# Nanobody mutations against a HEPN domain-containing protein

The target is a HEPN domain-containing protein from Methanoculleus.

Target sequence: MSYKFQACLSRRGVVKRPASRATVERELAEAKGDLDSAKKSLLESDYKWTIIKAYYSMFHACKSLLFSAGYVEKSHECLIAAIEELFTDRGILPPAIVSDLR

Starting nanobody, numbered sequentially: QVQLVESGGGLVQAGGSLRLSCAVSGRTSDIILAGWFRQAPGKEREFVATIIVGLGVTLYADSVKGRFTISRDTAKNMVFLQMNSLKIEDTALYYCAVARSSFSSGRPITDDDIYWGQGTQVTVSS

Predicted starting complex, target first:
Amino acid sequence: MSYKFQACLSRRGVVKRPASRATVERELAEAKGDLDSAKKSLLESDYKWTIIKAYYSMFHACKSLLFSAGYVEKSHECLIAAIEELFTDRGILPPAIVSDLR
Amino acid sequence: QVQLVESGGGLVQAGGSLRLSCAVSGRTSDIILAGWFRQAPGKEREFVATIIVGLGVTLYADSVKGRFTISRDTAKNMVFLQMNSLKIEDTALYYCAVARSSFSSGRPITDDDIYWGQGTQVTVSS
């Protein structure tokens, strides 16, 4: 367990919570909506809004993964620490996701 | 329990193509991530490609982007890696892996919720 994630647990910046299908599906729907909106902005050559919408799509995707893992974050820093501990450090998700969320 | 069996590896000349398959069996509901990874002798395991299942978004290592394509057949519980324009540097043991959600257990995920196959060898010759 990384020092960052352990600190987040201790200060309750991330807390254990049983996974809920409804909550996970809501975050996935937000991620899909932002992704579709980013694609539309790209087709219209609105590159600033494309980047912003793509960022929020990945943000909601990572929240859906965290909620599926049985945790809820209370801060952006602790979302990042949790994604790193639970997924990227275990090798199942690329480390670049962590960089992109910062 | 989830079991993964990779296939489709082999010897191929540089510039060639291979398609890797990963058969996923057991408790296959609630898979949230599926991916391909590789390990060359004497090196650390390296990320190749991942799909975020609920979103359908694919992520690739820079070294394979544009040459490799990850895909999934949910009905058949299969994960694929199409590898084109193969290079000598692509030689490695290729693993598939999946992560399951904690919906069934009611507890946070652990290493036991991430499942790895035994690997299939890909050897690219000049």

All structures and binding outcomes here are computed, not measured.

## L59R

Problem: In the nanobody's CDR2, Leu59 rests against target Pro94 and Ile97. Is L59R predicted to hold the target more tightly than its parent, the best design so far?

Solution: Seemingly not; its grip loosens greatly. No reliable pose emerges, probably because charged arginine suits this nonpolar patch poorly.

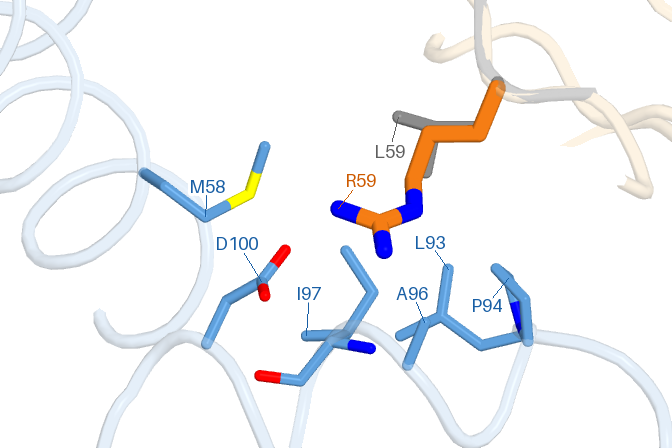
L59R overlaid on the parent's pose near target Pro94 and Ile97, with the old side chain gray, the new orange and target residues blue. Only one of the repeated predictions is pictured each time, with dashes for its possible hydrogen bonds; only those that persist from model to model count as bonds in the text.

## D111I

Problem: Asp111 in CDR3 forms a salt bridge with target Arg90. Is D111I predicted to bind worse than the parent?

Solution: Yes, far worse, with no dependable pose. Isoleucine cannot pair with arginine's charge, which suggests that the bridge matters.

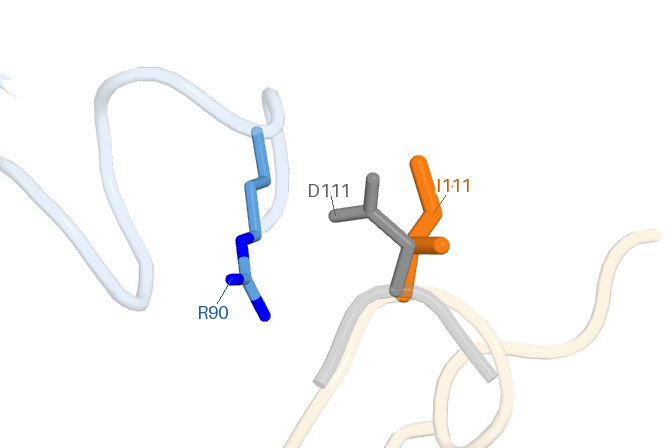
D111I beside target Arg90.

## L55S

Problem: Leu55 in CDR2 lies against the target's helical Ala31 and Lys32. Would you expect L55S to bind less or more avidly?

Solution: Much less avidly, the prediction says, and its placement is uncertain. Small, polar serine probably cannot replace leucine's nonpolar contact.

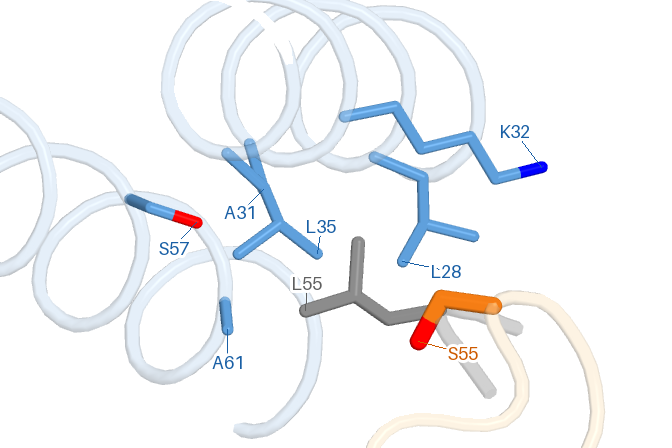
L55S overlaid on the parent's pose near target Ala31 and Lys32.

## R100L

Problem: Arg100 in CDR3 has no steady contact with the target. Does R100L hold on more tightly in the model?

Solution: Seemingly yes, and it becomes the parent. Leucine makes no steady contact either, so contacts do not explain the gain.

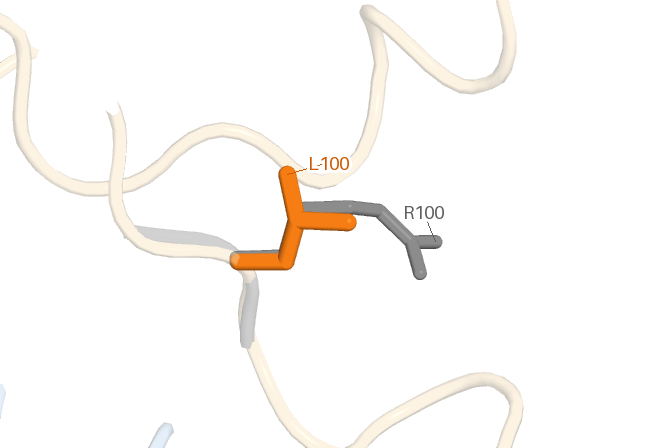
R100L, with no target residue close enough to draw.

## L33N

Problem: Leu33 in CDR1 nestles among target Leu65, Phe87, Ile92 and Leu93. Is L33N predicted to be a worse binder?

Solution: Yes, much worse, and no convincing pose is found. Burying a polar amide in this hydrophobic cluster is probably costly.

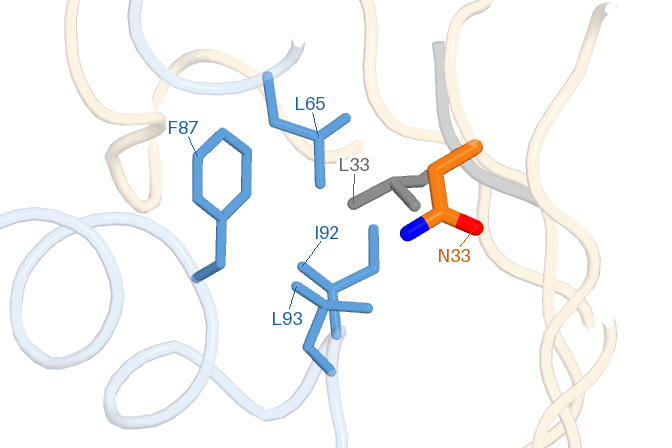
L33N overlaid on the parent's pose among target Leu65, Phe87, Ile92 and Leu93.

## G54L

Problem: Gly54 in CDR2 just grazes target Leu28. Can you tell whether G54L is modelled to bind less or more avidly?

Solution: About equally avidly, so the parent stays. Leu54 settles against Leu28, while the neighbouring Leu55 leaves target Ala31 and gains His60, Ala61 and Ser64. The nanobody also loses Asp30's salt bridge to target Arg21 and Phe37's contact with target Gly91. Gains and losses may cancel.

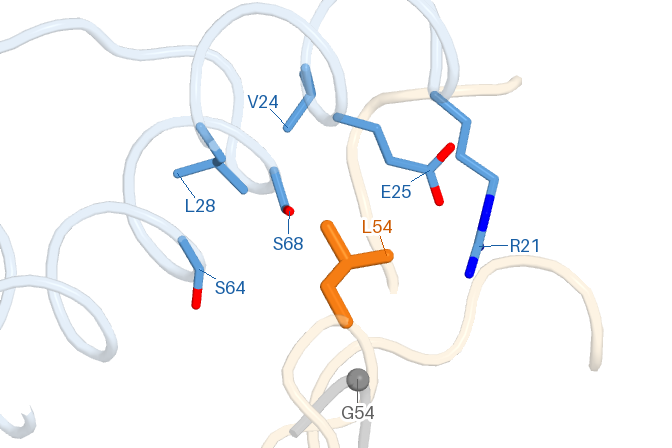
G54L near target Arg21, Val24 and Leu28.

## I114E

Problem: Ile114 in CDR3 leans on target Arg90. Is I114E predicted to grip more tightly?

Solution: Seemingly not; its grip loosens sharply, leaving no trustworthy pose. Although glutamate could pair with arginine, this position probably needs nonpolar packing, and the nanobody's Asp111 already supplies a countercharge.

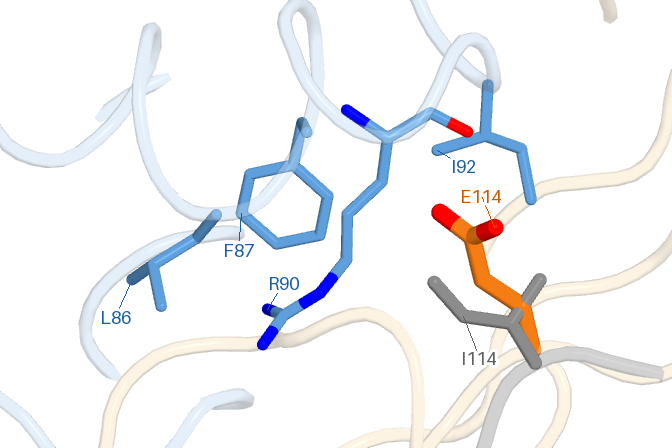
I114E overlaid on the parent's pose near target Arg90 and Ile92.

## L59M

Problem: Return to the nanobody's Leu59, against target Pro94 and Ile97. Is L59M computed to bind worse than the parent?

Solution: No, it is about equivalent, and the parent stays. Methionine keeps Pro94 and trades Ile97 for Leu93. Unlike arginine, it preserves a nonpolar surface, which seems to be what counts here.

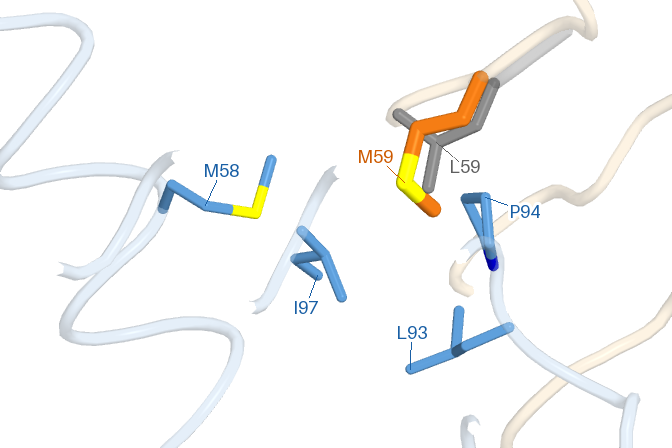
L59M near target Leu93, Pro94 and Ile97.

## L55F

Problem: The nanobody's Leu55 touches target Ala31 and Lys32. Would you predict L55F to bind less or more avidly?

Solution: Less avidly, by the model. Phenylalanine keeps both contacts and adds target Leu35, Ser57 and Ala61. More contacts need not mean a better fit, and the rigid ring may be too bulky here.

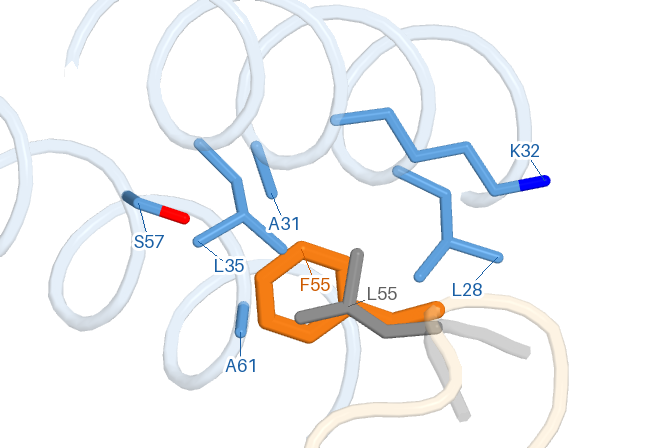
L55F near target Ala31, Lys32, Leu35, Ser57 and Ala61.

## D30L

Problem: Asp30 in CDR1 makes a salt bridge with target Arg21. Is D30L predicted to hold on more tightly?

Solution: Seemingly not; its grip loosens. Leucine only brushes Arg21, and the nanobody's Ser101 loses contact with target Ser68. The missing charge pair is a likely cause, although G54L loses that bridge without a net penalty.

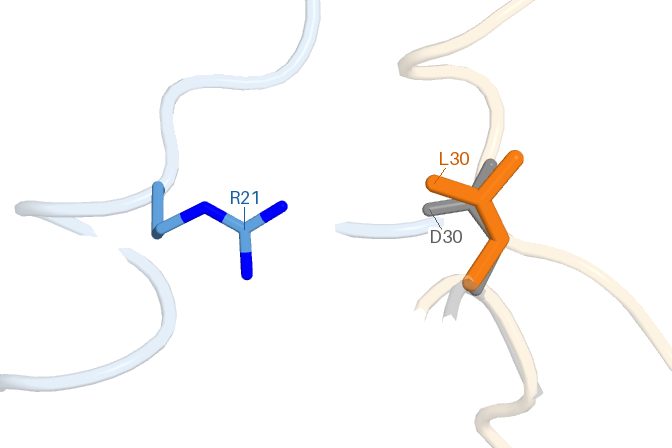
D30L beside target Arg21.

## F103Q

Problem: Phe103 in CDR3 covers target Ala19, Ser20, Arg21 and Val24, where a loop meets a helix. Is F103Q predicted to bind worse?

Solution: Yes, far worse, with no reliable docking. Flexible, polar glutamine probably cannot replace the ring's broad nonpolar face.

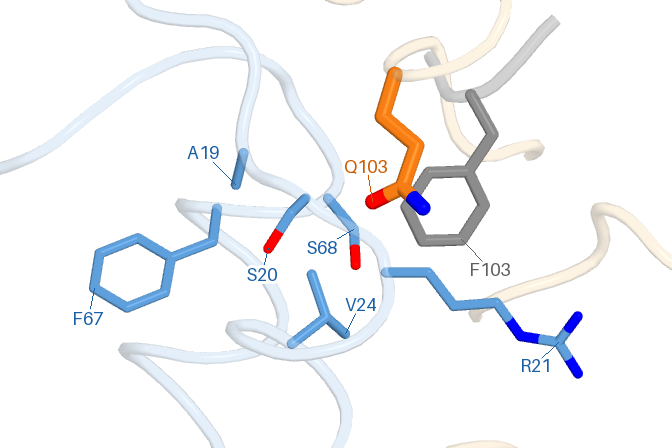
F103Q near target Ala19, Ser20, Arg21 and Val24.

## I114N

Problem: Consider again the nanobody's Ile114, against target Arg90. Can you say whether I114N is modelled to bind less or more avidly?

Solution: Much less avidly, with no settled pose. Neutral asparagine fares as poorly as glutamate, which points to lost hydrophobic packing more than to charge.

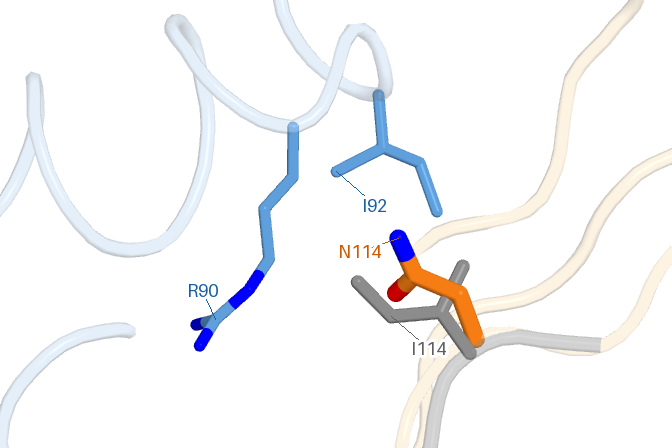
I114N overlaid on the parent's pose near target Arg90 and Ile92.

## I52V

Problem: Ile52 in CDR2 lightly touches target Met58, Ala61 and Leu65. Does I52V grip more tightly in the model?

Solution: Seemingly not; its grip loosens greatly. Valine, one carbon smaller, has no steady target contact. Such faint contacts hardly explain so large a drop; isoleucine may also support the loop's shape.

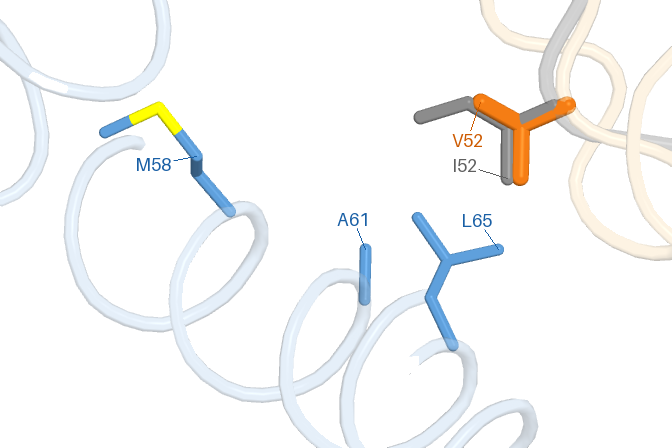
I52V near target Met58, Ala61 and Leu65.

## L33V

Problem: The nanobody's Leu33 sits among target Leu65, Phe87, Ile92 and Leu93. Is L33V predicted to bind worse than the parent?

Solution: No, it is roughly equivalent, and the parent stays. Valine keeps only Ile92 and Leu93, but the nanobody's Ala99 and Ile114 gain contact with target Ile92, and its Ile109 with target Leu86. Given the asparagine result, hydrophobicity seems to matter more here than exact size.

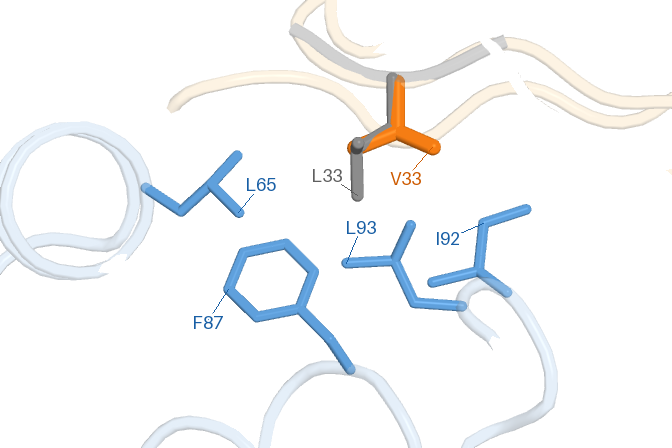
L33V among target Leu65, Phe87, Ile92 and Leu93.

## S105T

Problem: Ser105 in CDR3 makes no steady target contact. Would you expect S105T to bind less or more avidly?

Solution: More avidly, the prediction says, and it becomes the parent, keeping R100L. Threonine also lacks steady contacts. Its branched side chain might restrain the loop, but that is conjecture.

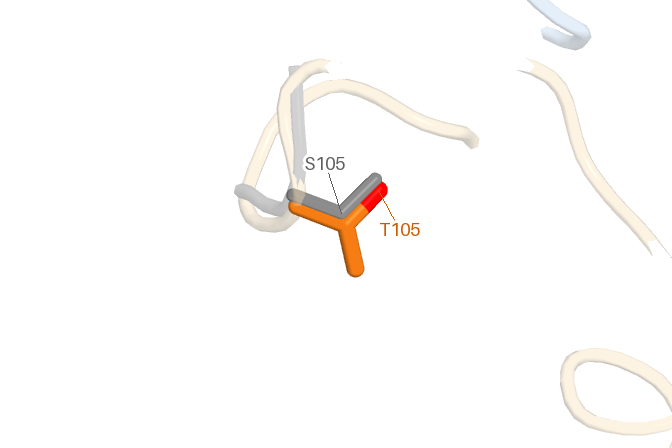
S105T, with no target residue close enough to draw.

## L55P

Problem: The nanobody's Leu55 still meets target Ala31 and Lys32. Is L55P predicted to hold on more tightly?

Solution: Seemingly not; its grip loosens greatly. Proline keeps both contacts and adds target Leu28, while the nanobody's Ile52 settles against target Ala61 and Leu65, and its Val57 against target Met58. These gains do not explain the decline; proline may strain the backbone. With serine and phenylalanine also losing ground, the site appears to favor leucine's size and flexibility.

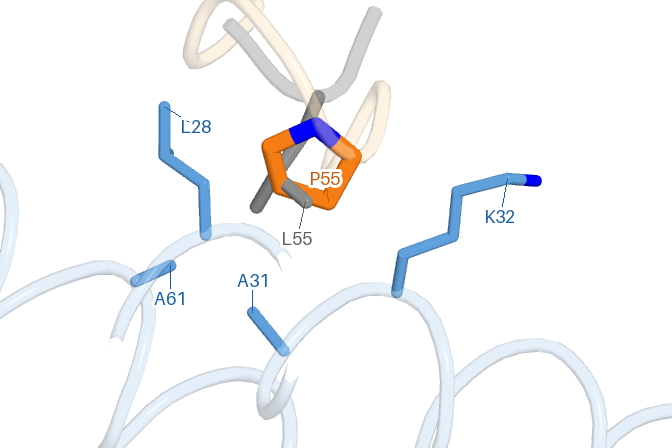
L55P near target Leu28, Ala31, Lys32 and Ala61.

## What this target wants

The best design carries R100L and S105T and is predicted to bind far better than the start, with a confidently modelled interface.

Final sequence: QVQLVESGGGLVQAGGSLRLSCAVSGRTSDIILAGWFRQAPGKEREFVATIIVGLGVTLYADSVKGRFTISRDTAKNMVFLQMNSLKIEDTALYYCAVALSSFSTGRPITDDDIYWGQGTQVTVSS

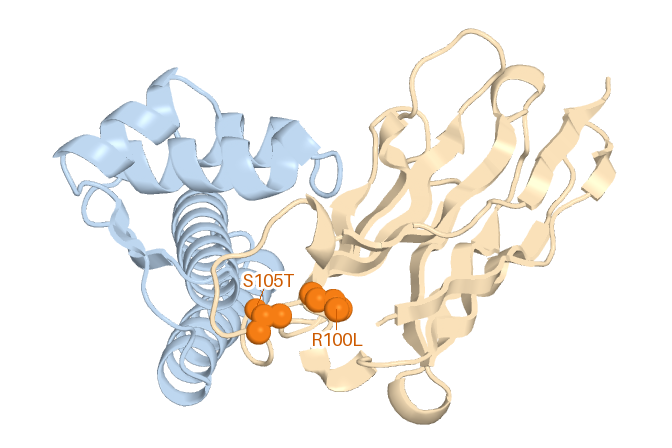
The final complex, with the target pale blue, the nanobody pale orange and the R100L and S105T side chains as orange spheres.

The predictions favor a largely hydrophobic interface. On the nanobody, they favor leucine or valine at 33 for the cluster around target Ile92 and Leu93, and leucine or methionine at 59 against target Pro94. They also favor keeping Ile52, Leu55, the ring of Phe103 and the nonpolar Ile114, along with Asp30 and Asp111 opposite target Arg21 and Arg90.

Other modelled contacts go untested. These include the nanobody's Ile32 against target Leu65, Ser68 and Phe87, and hydrogen bonds from its Thr50, Ser102 and Ile109 to the target backbone.

The predictions argue against polar replacements at the hydrophobic contacts, trimming Ile52, putting phenylalanine or proline at 55, and trading either aspartate for a nonpolar residue. Extra contacts alone are no guide to predicted binding. What the predictions favor is preserving the contact residues and pairing them with Leu100 and Thr105, two CDR3 residues with no steady target contact of their own.